# Reading a nanobody's interface with ribosomal protein bL25

A glutamate on a short helix faces the nanobody in this site, with acidic loops and the target's N-terminus around it. The target is bL25, a protein of the bacterial large ribosomal subunit. Every structure and every gain or loss of binding here comes from computation, and none has been checked by experiment.

Target: MEPVKLSVELRNATGKNENHRLRANAMIPAVLYGKKLPSISLKLNPRDLIKTMDPEKKRNTYFLLDIEGKEQVPAFIRDVQFDTMTGAIKHVDFLRTAPADLVPATVNFRITGRSEGVKLGGSIRLTMSHLPVRCAASEVPAFIEQDVTSMGLGAVLRVENLKLAEGIDIRLSPRQALVIVSGGKDDRPEEGATAAAAPAAAPAKAAAPAKAAPAKPAPGKK

Starting nanobody: EVQLVESGGGVVQPGRSLRLSCAASGFTFSLSAMHWVRQAPGKGLEWIGNIDYLGSTDYNPSLKSLVTISRDDSTNTLYLQMNSLRAEDTAIYYCAKISVKRRGYDEVEQKIYWGKGTLVTVSS

The predicted pose of the binder on its target:
């Protein structure tokens, strides 16, 4: 996902009195840290934060923080604190993140196509609607899709069976089942069908990660 | 072995257009996101944009109106089209790919492959 600009301002004071004053002015405190640089105390309008978030990526949005209109810093949200009474955003932690830095993300998992097993009267089930991944901040996808057309009765598609873009690591056991096609009756499917069907699962059609520049190198590097 | 070779750079007058190419080999190009990055003299690296394996593009917001990234999976070639070039667009232009390999249960290894770069000089 391309970086999304978010205007933020420096704040000079911290503590309870400053936080009360910020809320009176429709602002929340934030902090920017990481990359062995000193942390920076910020303030921002929470309505701007919500407005600039990618509608599909939400907290996985790659931000370009525009600090006082003078300096632009790429960052990811590390933490968001909410007021338990109102649900409003209370505080945001930003981590300085270069486009090539690996980030953990939770990405929507979808299936496409109509399974051959379902056409034969079976049922299909996702075991997870979201997948934990690790990839470059610039390559975090909005979603991952898997075509299930070739899945017959008793088929199980596992993490190892997904065909993904090379830059995405799924943080699950390779044997973790993701999609199951089961028979329509109480009788069990043929005993070998589940195991045999998993290798026959269609190649994964993952959601494309669309992401930013590697952090290095210097000019003339190979 | 991953190889990335940029071409199409050179001297060009302001206001003109230029198309850069990146020939790729040694990996499955059709399953890889590809990036363009530039470095102006005396400046840091500036990310231009990327194109994913499905053809979806993302751009640096400051360059979005000036550049177009495309790919041809049949020739394993990545392209950068630049329009209305200005003197400030003078830079070495690189293509790049990011590889992430699992090394253990919670351990991954990232490697970034860079081309040699191609120099674009915009001057009149």
């Amino acid at each position: 996902m391309e970086p999304v600009k978010l205007s933020v301002e420096l704040r000079n004071a911290t503590g309870k009195n400053e936080n009360h004053r910020l809320r009176a002015n429709a602002m929340i405190p934030a902090v920017l840290y990481g990359k062995k640089l000193p942390s920076i105390s910020l303030k921002l309008n929470p309505r701007d934060l919500i407005k600039t978030m990618d509608p599909e990526k939400k907290r996985n949005t790659y931000f370009l923080l525009d600090i006082e209109g003078k300096e632009q810093v790429p960052a990811f949200i590390r933490d968001v604190q909410f007021d338990t009474m109102t649900g409003a955003i209370k505080h945001v932690d930003f981590l300085r993140t270069a486009p090539a830095d690996l980030v953990p993300a939770t990405v929507n998992f979808r299936i496409t196509g109509r399974s051959e097993g379902v056409k034969l009267g079976g049922s299909i089930r996702l075991t997870m609607s979201h997948l934990p991944v690790r990839c470059a901040a610039s390559e975090v996808p909005a979603f991952i899709e898997q075509d299930v057309t070739s899945m017959g009765l008793g088929a199980v598609l596992r993490v190892e069976n997904l065909k993904l873009a090379e830059g995405i690591d799924i943080r699950l056991s390779p044997r973790q089942a993701l999609v199951i096609v089961s028979g329509g009756k109480d009788d069990r499917p043929e005993e070998g069908a589940t195991a045999a069907a998993a290798p026959a699962a269609a190649p994964a059609k993952a959601a494309a990660p669309a992401k930013a520049a590697p952090a290095k190198p210097a000019p003339g590097k190979k | 072995e991953v190889q990335l070779v940029e071409s199409g750079g050179g001297v060009v007058q302001p206001g003109r257009s230029l198309r850069l190419s990146c020939a790729a080999s040694g990996f499955t190009f059709s399953l890889s996101a590809m990036h363009w990055v530039r470095q102006a003299p005396g400046k840091g690296l500036e990310w231009i944009g990327n194109i994913d394996y499905l053809g979806s593009t993302d751009y640096n917001p400051s360059l979005k109106s000036l550049v177009t990234i495309s790919r041809d999976d049949s020739t394993n070639t990545l392209y950068l089209q630049m329009n209305s070039l200005r003197a400030e667009d003078t830079a070495i232009y690189y293509c790049a790919k990011i590889s992430v390999k699992r090394r253990g249960y919670d351990e991954v290894e990232q490697k970034i492959y860079w081309g040699k770069g191609t120099l674009v000089t915009v001057s009149s």

Numbering runs sequentially along each chain, without an antibody scheme. That glutamate is target E139, which hydrogen-bonds to binder H35. Each mutant is an edited copy of the current lead, the best binder so far, beginning with the starting nanobody.

## CDR2 and CDR3 along the target's loops

Take Y53→A in CDR2, where the tyrosine rests against target A165. Would this mutant be preferred over the current lead for engaging the target?

Prediction: No, the lead binds far better. The mutant has no reliable pose, which suggests that the ring helps seat this version of CDR2.

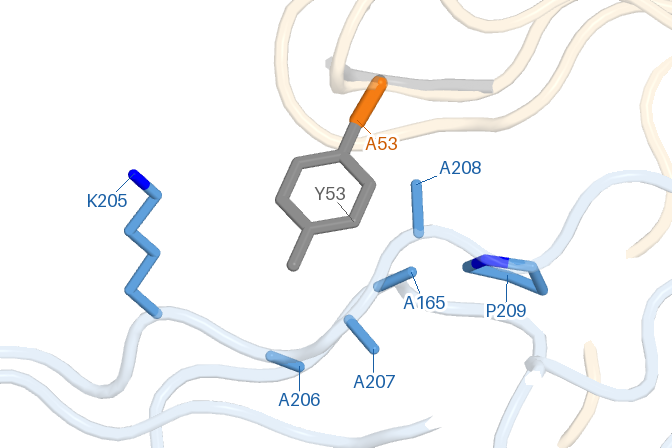
Y53→A, overlaid on the earlier pose near target A165, with the old side chain gray, the new one orange and target residues blue. The close-ups each come from a single predicted structure, whose polar contacts are dashed; a bond that most other predictions lack is treated as absent in the text.

Now combine Y53→R, R102→L and D106→E. Y53 meets target A165, while in CDR3, R102 forms a salt bridge with target D169 and hydrogen-bonds to the backbone of I170 and L172. Binder D106 grazes target R134. Does this mutant lose affinity?

Prediction: Yes, much affinity is lost, and no dependable pose emerges. Leucine cannot make arginine's polar bonds, a plausible cost, but the three effects cannot be separated.

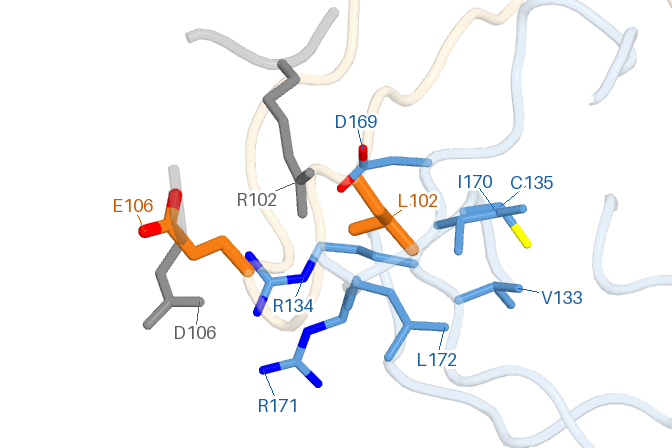
R102→L and D106→E, overlaid on the earlier pose beside target R134 and D169 to L172.

Consider S56→I, Y59→Q and V100→K. In CDR2, S56 has no lasting partner and Y59 brushes target E2 and P3; in CDR3, V100 lies against target G167. Does the binder become less sticky?

Prediction: Yes, far less sticky, with no settled placement. A long, charged lysine may fit poorly where valine sat against glycine, though either other edit could contribute.

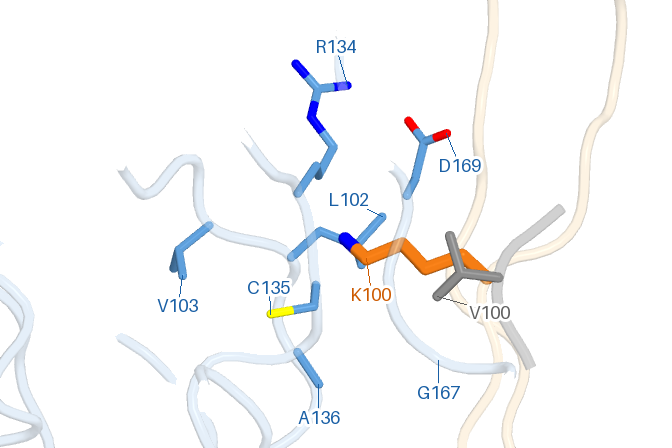
V100→K, overlaid on the earlier pose near target R134, G167 and D169.

I98→V shortens a CDR3 side chain nestled among target A100, A136 and E139. Is this mutant predicted to bind more strongly?

Prediction: No, it appears to bind far more weakly, and its pose is uncertain. Valine is just one carbon smaller, so this spot probably needs snug filling.

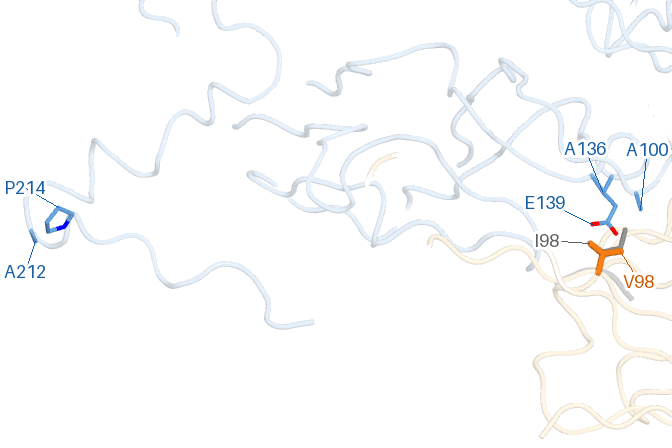
I98→V among target A100, A136 and E139.

## The margins of the binding loops

D52→G removes a CDR2 aspartate that has no steady contact with the target. Would this mutant be preferred over the current lead?

Prediction: Yes, it binds better, and D52→G is carried forward. Glycine makes no steady contact either, but the pose shifts. The contacts leave the gain unexplained; shedding negative charge near an acidic surface, or freeing the backbone, might help.

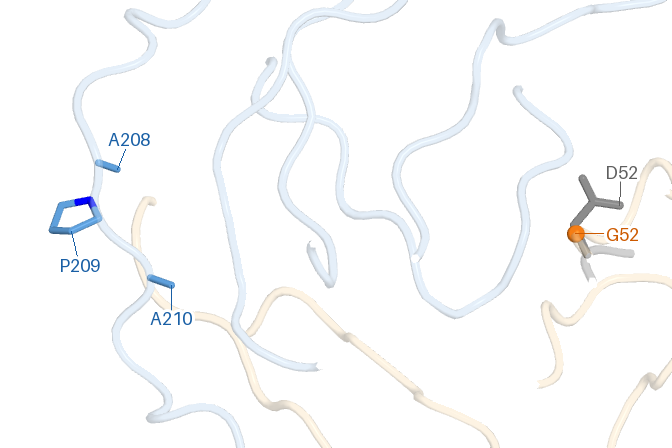
D52→G with target A208, P209 and A210.

I112→Y puts an aromatic ring in CDR3 where isoleucine only skims target A100. Does the mutant lose affinity?

Prediction: Yes, a great deal, and it cannot be placed with confidence. So light a contact hardly accounts for this. Perhaps isoleucine supports the loop's own shape.

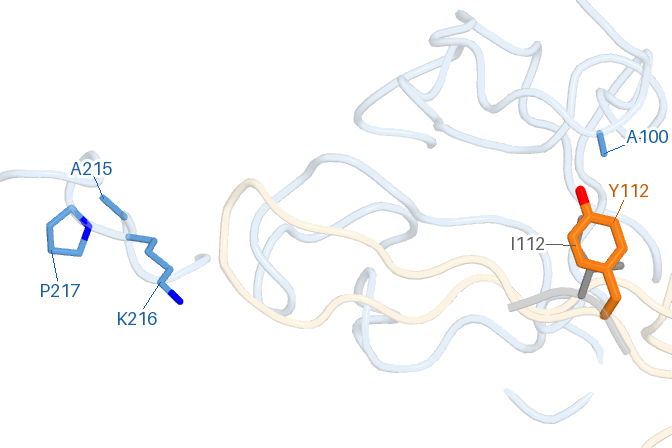
I112→Y near target A100 and A215 to P217.

Return to Y53→A, now with glycine at binder position 52. The tyrosine still leans on target A165. Does the binder become less sticky?

Prediction: Yes, much less sticky. Alanine keeps no steady hold on the target, and the neighboring glycine presumably offers nothing to replace the ring.

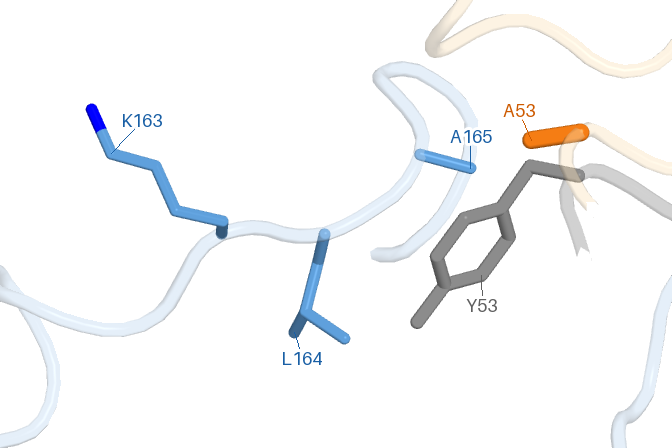
Y53→A beside target K163, L164 and A165.

Try S99→V, E107→P and V108→G in CDR3. S99 just reaches target E166, E107 has no stable partner, and V108 presses against target R134 and D169. Is this mutant predicted to bind more strongly?

Prediction: No, it appears far weaker, without a trustworthy pose. Glycine removes a packing side chain and proline restricts the backbone, so the loop may be disturbed, but no single edit can be blamed.

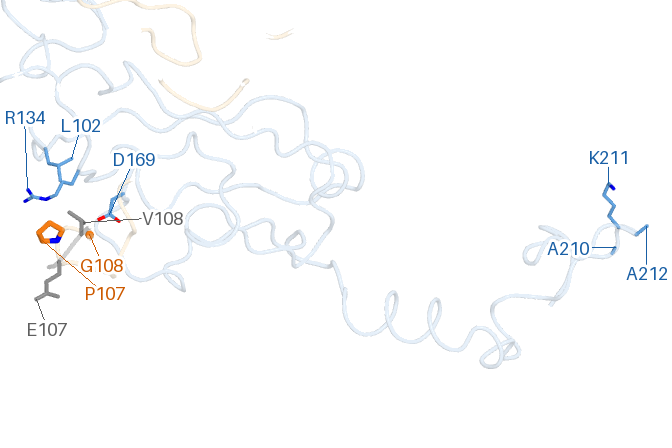
V108→G and E107→P near target L102, R134 and D169.

L54→G strips away a CDR2 side chain with no regular target contact. Would this mutant be preferred over the current lead?

Prediction: No; neither binds noticeably better, and the lead keeps L54. Glycine also stays clear of the target, so this side chain seems to matter little.

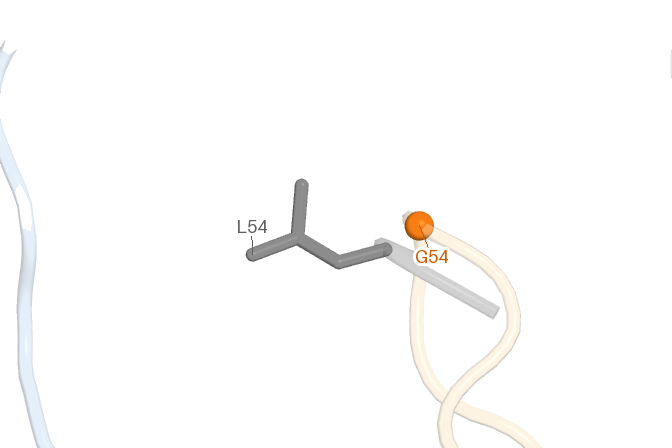
L54→G, with the earlier binder overlaid on the new pose and no target residue close enough to draw.

I112→M replaces the isoleucine that skims target A100 with a flexible, unbranched chain. Does this mutant lose affinity?

Prediction: Yes, heavily, and no clear pose remains. Since neither methionine nor tyrosine serves, isoleucine's branched shape may matter more than hydrophobicity alone.

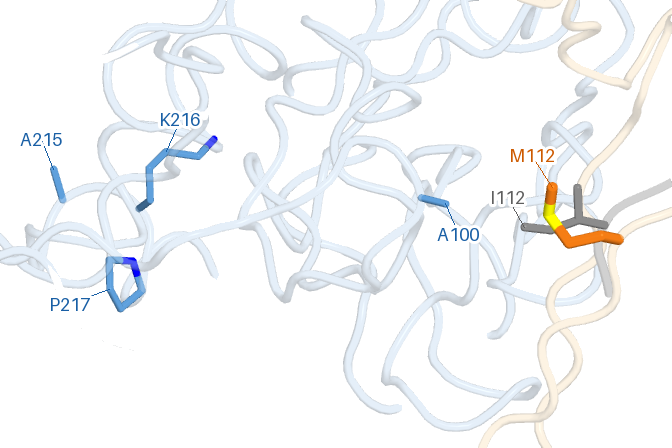
I112→M near target A100 and A215 to P217.

## Around the target's N-terminus and short helix

D58→N turns a CDR2 acid into an amide. The aspartate lies against target M1 and E2 and hydrogen-bonds to both backbones, with its charge close to that of E2. Does the binder become less sticky?

Prediction: No, it becomes stickier, and D58→N joins the lead. Asparagine still touches both residues and keeps the bond to the E2 backbone. Relief of charge repulsion probably outweighs the lost bond to M1.

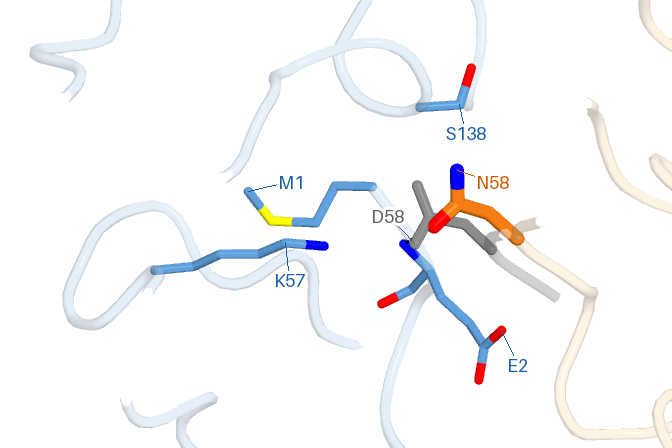
D58→N with target M1, E2, K57 and S138.

Y105→F removes a hydroxyl from a CDR3 residue with no persistent target contact. Is this mutant predicted to bind more strongly?

Prediction: No, it appears comparable, so the lead is unchanged. Phenylalanine finds no partner either, suggesting that the hydroxyl has little role in binding.

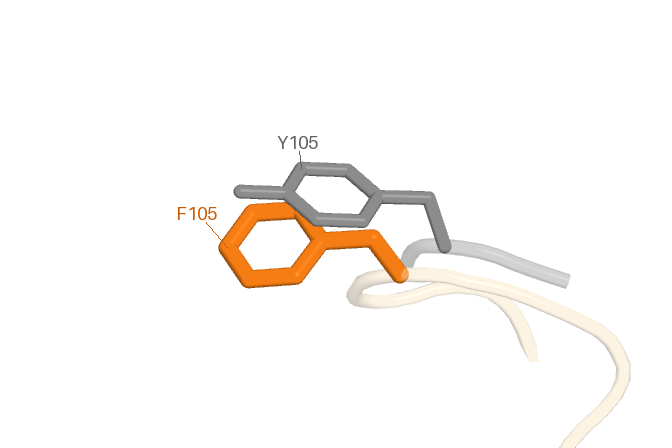
Y105→F, with no target residue close enough to draw.

Now put G52→L, Y53→A and Y105→F together. In the current lead, G52 and Y105 have no steady partners, while Y53 rests on target L164 and A165. Would this mutant be preferred?

Prediction: Yes, it binds better, and all three edits are kept. L52 settles against target E139, A53 only grazes target A165, and F105 remains unengaged. Binder N58 gains a hydrogen bond to the backbone of target S138, while binder P61 and V108 lose their packing against target K5 and D169, respectively.

Leucine may cover the hydrocarbon stem of the glutamate and give CDR2 a new support, making the ring at 53 dispensable. That would fit the earlier losses with Y53→A, but G52→L is never tested alone, so the gain belongs to the combination.

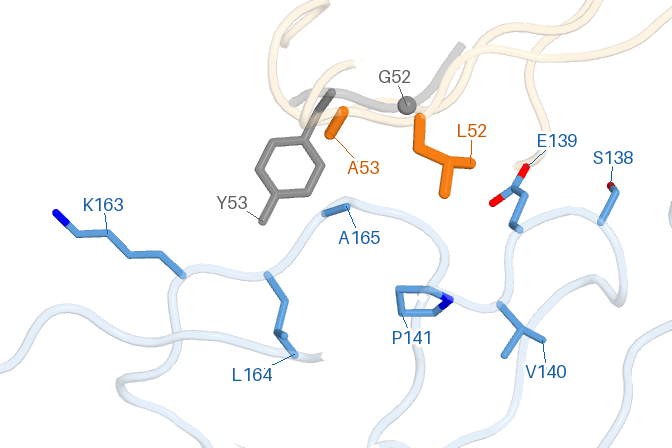
Y53→A and G52→L near target S138 to P141 and K163 to A165.

N58→D restores the acid in this new setting. The asparagine touches target M1 and E2 and hydrogen-bonds to the backbone of E2 and S138. Does the mutant lose affinity?

Prediction: Yes, the loss is large, and N58 stays. Aspartate bonds to the backbone of target M1 and E2 and lies against M1 to P3, but gives up the S138 bond. Hydrogen bonds from the binder's Y59 backbone to target E2 and from binder S62 to target Q72 also disappear, although V108 regains target D169. Both directions of this swap suggest that negative charge is unwelcome beside E2.

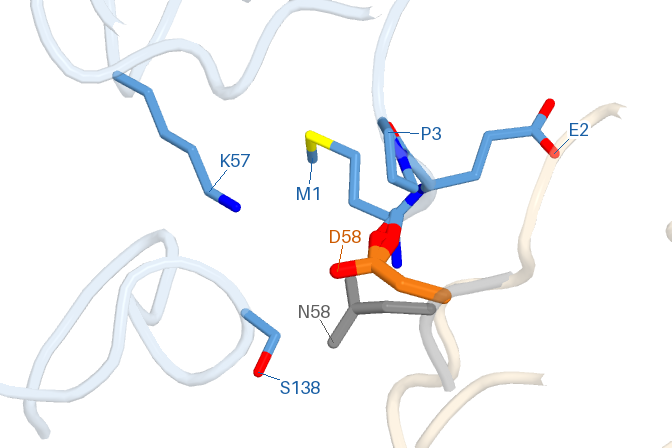
N58→D with target M1, E2, P3 and S138.

A53→M lengthens a side chain that only grazes target A165. Does the binder become less sticky?

Prediction: Yes, far less sticky, so A53 stays. The binder adopts a different pose, in which its methionine meets target I50, M53, F82 and I89 and makes a backbone hydrogen bond to target K58. A longer chain may not fit beside binder L52 in the previous arrangement. Attractive local contacts need not make a better complex.

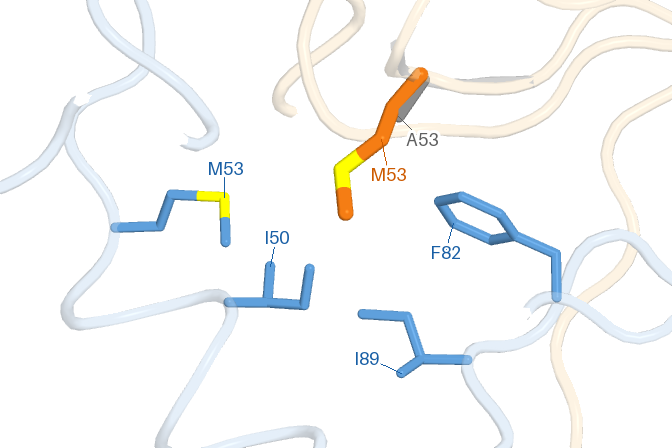
A53→M, with the earlier binder overlaid on the new pose, near target I50, M53, F82 and I89.

## The whole interface

The best design carries D52→L, Y53→A, D58→N and Y105→F relative to the start, and is predicted to bind far better than the starting nanobody.

Final nanobody: EVQLVESGGGVVQPGRSLRLSCAASGFTFSLSAMHWVRQAPGKGLEWIGNILALGSTNYNPSLKSLVTISRDDSTNTLYLQMNSLRAEDTAIYYCAKISVKRRGFDEVEQKIYWGKGTLVTVSS

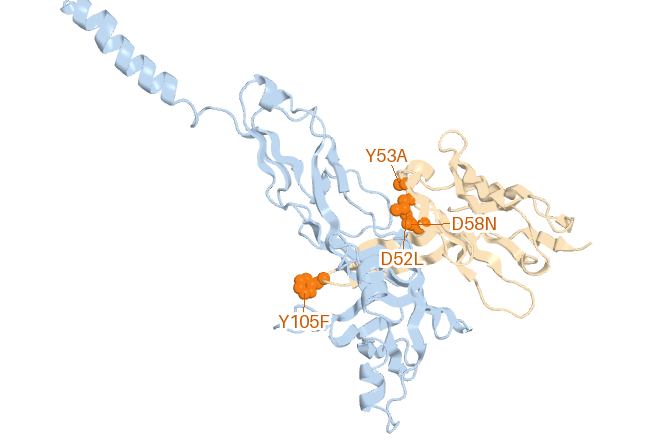
The final complex, with the target pale blue, the binder pale orange and side chains that differ from the start as orange spheres.

What does bL25 want from a binder? The predictions favor surrounding target E139 with a hydrogen bond from H35 and nonpolar packing from A33, L52 and I98. At the target's N-terminus they favor a neutral amide at binder position 58, alongside framework W47 and P61 against target P3 and a salt bridge from K64 to target E2.

Along the acidic loop, the modelled binder offers positive charges, pairing K97 with target E166 and R102 with target D169. Compact V100 and V108 rest against target G167 and R134. None of these four binder positions is edited alone, so their individual worth is less certain.

The predictions favor isoleucine at both 98 and 112, and tolerate glycine at 54 and phenylalanine at 105. They argue against aspartate at 52 or 58, against methionine at 53 beside L52, and against removing the ring at 53 unless CDR2 has another support.